The target is a helix-turn-helix protein from Akkermansia glycaniphila: MEQKRIGLNIIGENLRRIRKSKKWTQTALIAHCQIMGWQLSRESLAKVETGLRRVNDAEVCLFAKVLRCPIDALMEGADEFLLAVARHGPDVS

The starting binder is a nanobody: QVQLQESGGGLVQAGGSLRLSCAASGNTDDLGRMGWYRQAPGKEREFVAAINFNGFVAYADSVKGRFTISRDNAKNTVYLQMNSLKPEDTAVYYCASRFRKYWGQGTQVTVSS

Residues are numbered sequentially along each chain, not by an antibody scheme. All structures and binding changes here are computational predictions, with no measurement to confirm them.

The site combines the target's N-terminal region, including a helix bearing E13 and R17, with a later stretch around G77, E80 and F81. At the start, binder R33 in CDR1 forms a salt bridge with target E13. CDR2 lies along target R5 to G7 and F81, CDR3 reaches target R17 and E76, and framework residues meet target E80. Each step edits the parent, meaning the best design so far.

## Step 1: Two CDR2 asparagines

N52R+N54S lowers predicted affinity. In the parent, binder N52 only grazes target E13 and F81, and binder N54 grazes target E49 and T50. The variant cannot be placed reliably, so contacts offer no explanation. The parent stays.

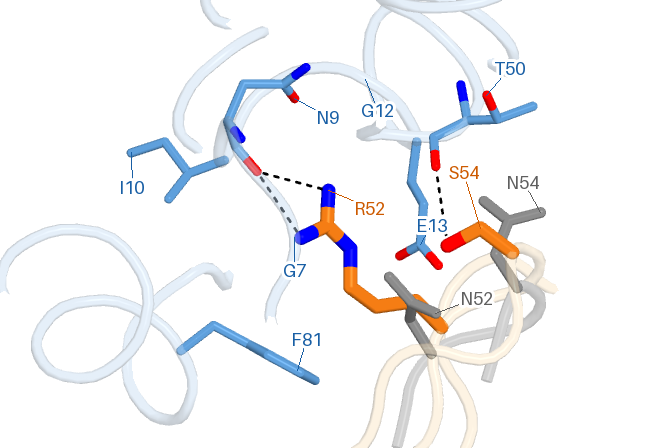
N52R+N54S near target E13, T50 and F81, with old side chains gray, new ones orange and target residues blue. The close-ups each come from a single predicted structure, whose polar contacts are dashed; a bond that most other predictions lack is treated as absent in the text.

## Step 2: Relocating an arginine

R33S+N52R is predicted to be damaging and is dropped. Serine cannot reproduce binder R33's salt bridge to target E13 or its side-chain hydrogen bond to the target G77 backbone. That may matter, but the pose is uncertain and neither edit is isolated.

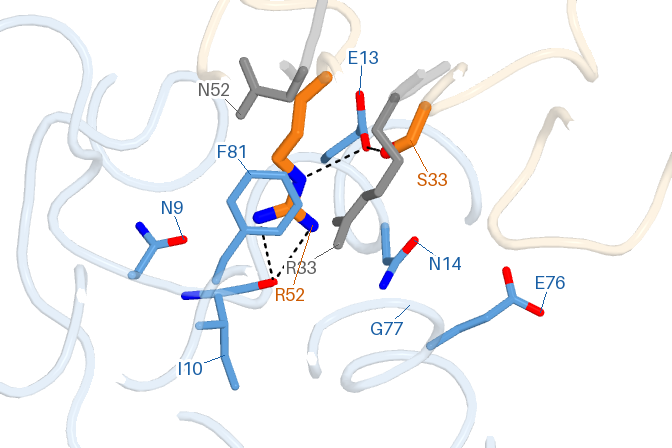
R33S+N52R beside target E13, G77 and F81.

## Step 3: Positions 51 and 55

With I51Q+G55A, predicted affinity falls. Binder I51 had only brushed target F81, while binder G55 made a backbone hydrogen bond to target R5. Alanine might restrict the CDR2 turn, though no dependable pose supports this. Neither edit is kept.

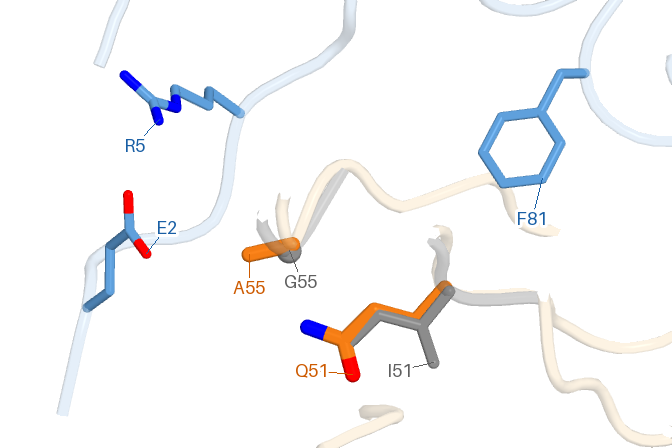
I51Q+G55A with target E2, R5 and F81.

## Step 4: CDR1 and CDR3

D29N+F99G raises predicted affinity and becomes the parent. Binder F99 lay against target N14, R17, E76 and G77, whereas glycine merely skims G77. Binder N29 now comes just within reach of target R17 and K20.

Elsewhere, binder D30 gains a salt bridge to target R17 and binder F53 meets target E13, while the framework loses both a salt bridge and a like-charge approach to target R87. Removing the ring may let the nanobody settle differently, but the edits share the credit.

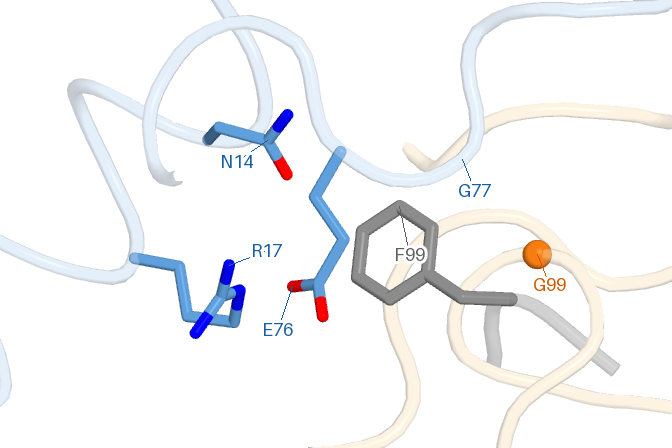
F99G facing target N14, R17, E76 and G77.

## Step 5: Positions 56 and 58

Predicted affinity falls sharply with F56I+A58D, which is discarded. Binder F56 covered target R5, I6, G7 and G51, and binder A58 rested on target E80 and F81. The new pose is unreliable, but an aspartate beside a glutamate and an aromatic ring is plausibly a poor match.

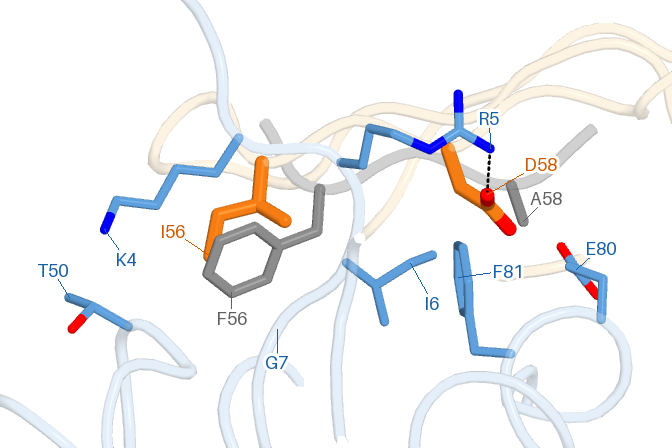
F56I+A58D near target I6, G7, E80 and F81.

## Step 6: Two CDR2 phenylalanines

F53L+F56L is predicted to be advantageous and is carried forward. Binder L53 keeps the backbone hydrogen bond and side-chain contact with target E13, giving up target R16. Binder L56 shifts to target Q3, F81 and A84, a largely nonpolar patch suited to leucine.

Binder N52 now leans on target F81, and binder N54 contacts target I6 and hydrogen-bonds to the target T50 backbone. The smaller side chains seem to seat CDR2 more closely, although binder D30 loses its salt bridge.

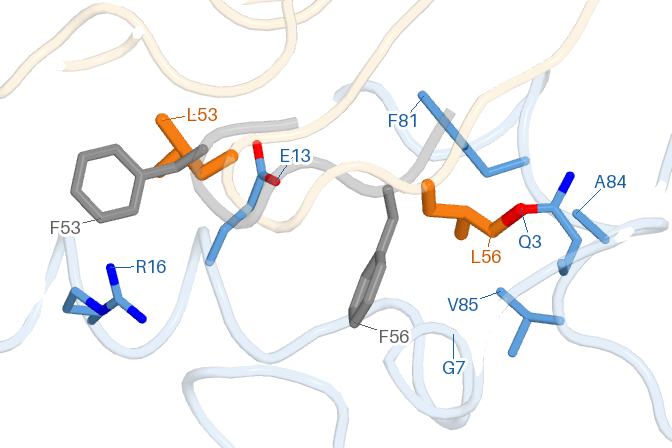
F53L+F56L with target Q3, E13, F81 and A84.

## Step 7: Positions 31 and 51

L31I+I51V brings a large rise in predicted affinity, giving a new parent. Binder position 31 has no steady target contact before or after, and position 51 still only brushes target F81. Binder N29, however, now rests against target R17 and hydrogen-bonds to its backbone. The edits may act indirectly by reshaping the loops, since their own contacts do not explain the gain.

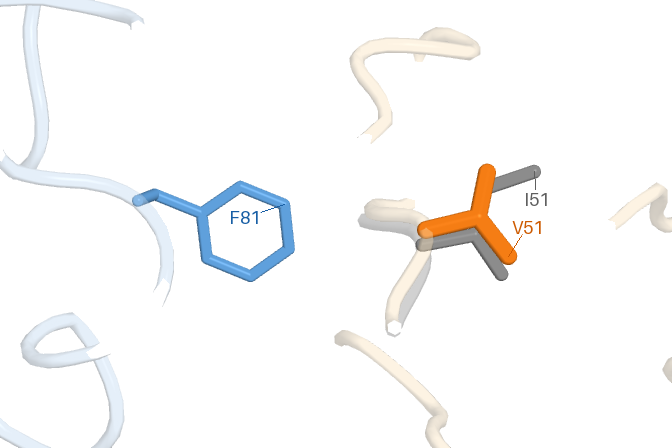
I51V next to target F81.

## Step 8: Position 52 alone

Predicted affinity rises with N52R, and the edit is kept. The binder's arginine preserves the contact with target F81 and reaches the backbone of target I6 and N9, whose carbonyls suit its hydrogen-bond donors. Binder N54 and G55 also gain hydrogen bonds, to target I6 and Q3, while binder R33 loses one to target I10.

The same edit accompanied losses in steps 1 and 2, with other partners and another parent. An edit's value cannot be read from a pair.

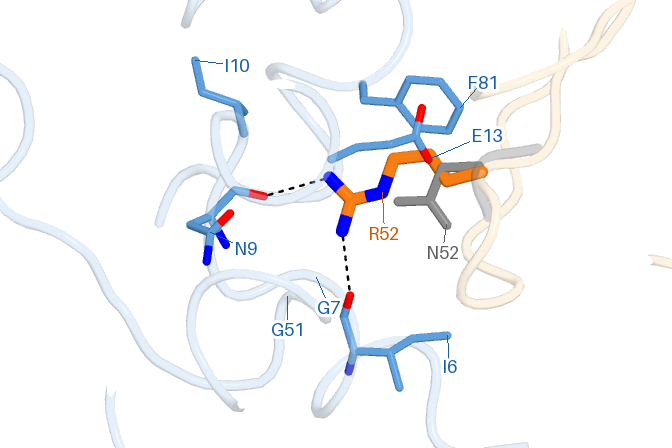
N52R among target I6, N9 and F81.

## Step 9: Exchanging arginine and leucine

R33L+L56R is predicted to be severely damaging, so the parent stands. Binder L33 cannot form the salt bridge to target E13, and binder R52 takes it over, abandoning target I6 and N9. Binder R56 hydrogen-bonds to the target G7 backbone but loses contact with target Q3, I6 and A84. A charged group probably fits this patch poorly.

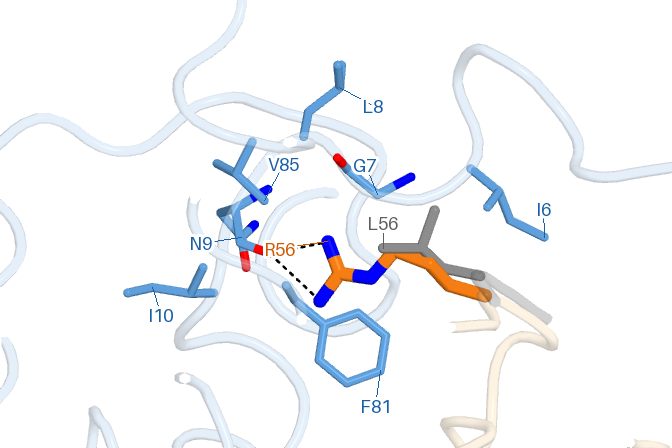
L56R near target I6, G7 and F81.

## Step 10: Positions 33 and 53

R33S+L53V is predicted to be tolerated, with no clear gain, and is not adopted. Binder S33 loses the salt bridge to target E13 but retains its backbone hydrogen bond there, and binder V53 makes the same contacts as leucine. Binder R52 shifts toward target I10 and E13, perhaps compensating. The salt bridge thus appears dispensable in this setting.

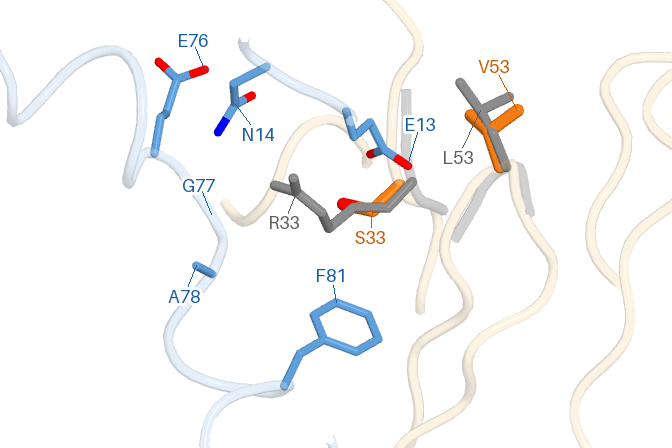
R33S+L53V with target E13, G77 and F81.

## Step 11: Neighbours in CDR2

R52G+L53K reduces predicted affinity and is set aside. Glycine at binder 52 forfeits the hydrogen bonds to target I6 and N9, and binder N54 also lets go of I6. Binder K53 forms no salt bridge with target E13 and keeps only the backbone hydrogen bond. Opposite charges do not pair simply because they are near.

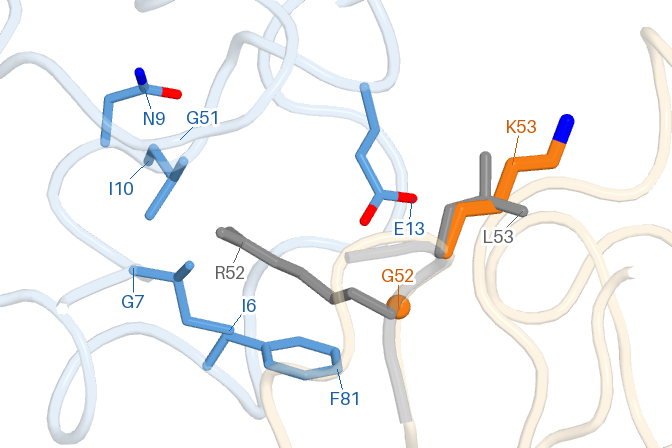
R52G+L53K near target I6, N9, E13 and F81.

## Step 12: Two CDR3 positions

Predicted affinity drops steeply with R98F+G99M, and the parent is retained. Binder F98 removes a like-charge approach to target R17, but also the salt bridge to target E76. Binder M99 adds contact with both, while binder N29 loses its hold on R17. Together with step 4, this suggests that bulk at 99 interferes with CDR1's approach, though neither step isolates it.

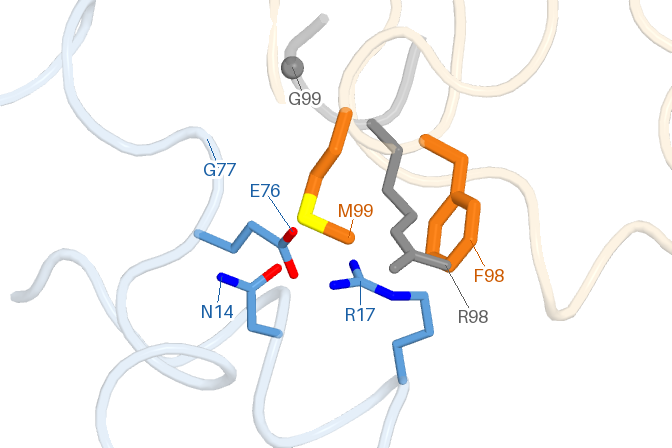
R98F+G99M facing target R17 and E76.

## Step 13: Positions 30 and 50

D30E+A50G leaves predicted affinity about unchanged, so the parent remains. Binder E30, like the aspartate, hardly reaches target R17. Glycine at binder 50 loosens the contact with target F81, at no evident net cost.

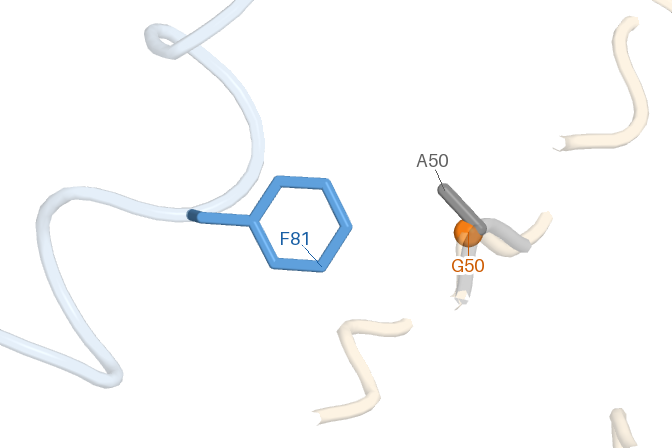
A50G beside target F81.

## Step 14: Positions 29 and 56

N29D+L56F, which restores two starting residues, is predicted to be strongly damaging and is rejected. Binder D29 gains a salt bridge to target K20 but releases target R17, whose backbone carbonyl needs a donor that aspartate lacks. Binder F56 touches the same residues as leucine, yet binder G55 loses its hydrogen bond to target Q3. Either loss could be responsible.

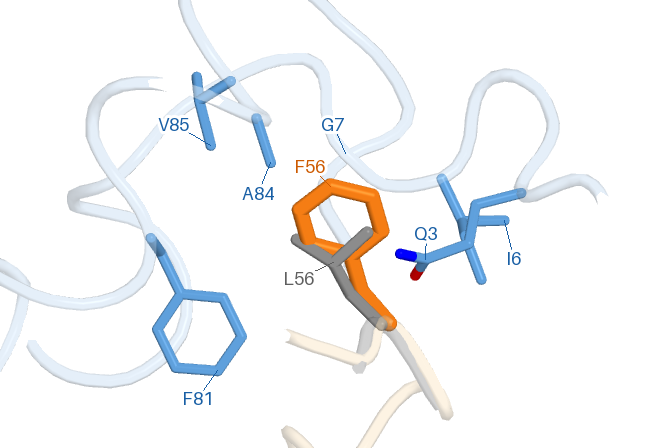
L56F against target Q3, I6, F81 and A84.

## Step 15: Positions 33 and 56

Under R33Y+L56A, predicted affinity falls a long way, and the edits are dropped. Binder Y33 keeps the arginine's contacts except the salt bridge to target E13. Binder A56 scarcely reaches the patch that leucine filled, and binder R52 and N54 both detach from target I6. Given step 10, the lost packing at 56 is the likelier cause.

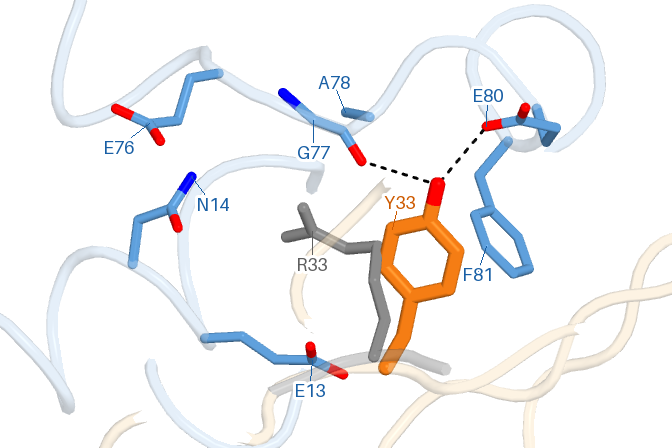
R33Y near target E13, G77 and F81.

## Step 16: Positions 30 and 52

D30R+R52T lowers predicted affinity and is not kept. Binder R30 remains marginal to target R17. Binder T52 still meets target F81 but seems too short to reach the backbone of target I6 and N9. The hydrogen bonds from binder N54 to target I6 and binder G55 to target Q3 also vanish, largely undoing step 8.

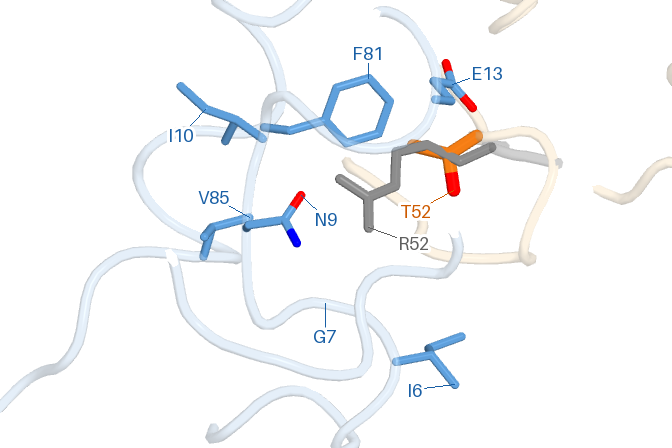
R52T with target I6, N9 and F81.

## The resulting design

The best design is the one from step 8, carrying D29N+L31I+I51V+N52R+F53L+F56L+F99G. Its interface is confidently modelled, and its predicted affinity is far above that of the start.

Its sequence is: QVQLQESGGGLVQAGGSLRLSCAASGNTNDIGRMGWYRQAPGKEREFVAAVRLNGLVAYADSVKGRFTISRDNAKNTVYLQMNSLKPEDTAVYYCASRGRKYWGQGTQVTVSS

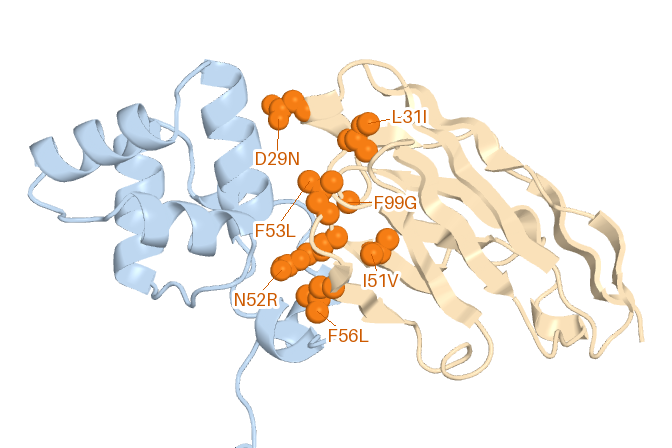
The final complex, with the target pale blue, the binder pale orange and side chains that differ from the start as orange spheres.

## What this target wants

The predictions favor an interface centred on CDR2. Binder 52 does best with arginine, a long donor that reaches the target backbone at I6 and N9, supported by hydrogen bonds from binder N54 and G55. Binder 56 favors leucine against target I6, F81 and A84, and binder 53 suits leucine or valine beside target E13.

Around this core, the favored design has a neutral donor at binder 29 for the target R17 backbone, I31 and V51 as probable loop supports, and glycine at 99. Binder R98 and R100 pair with target E76 and E80. Binder R33 pairs with target E13, though serine can be tolerated there.

The predictions argue against shortening binder 52, placing a charged, tiny or aromatic residue at 56, putting an acid at 29 or 58, and filling 98 and 99 with bulky nonpolar groups. Apart from the preference for arginine at 52, these lessons rest on paired edits and are less certain for any one position.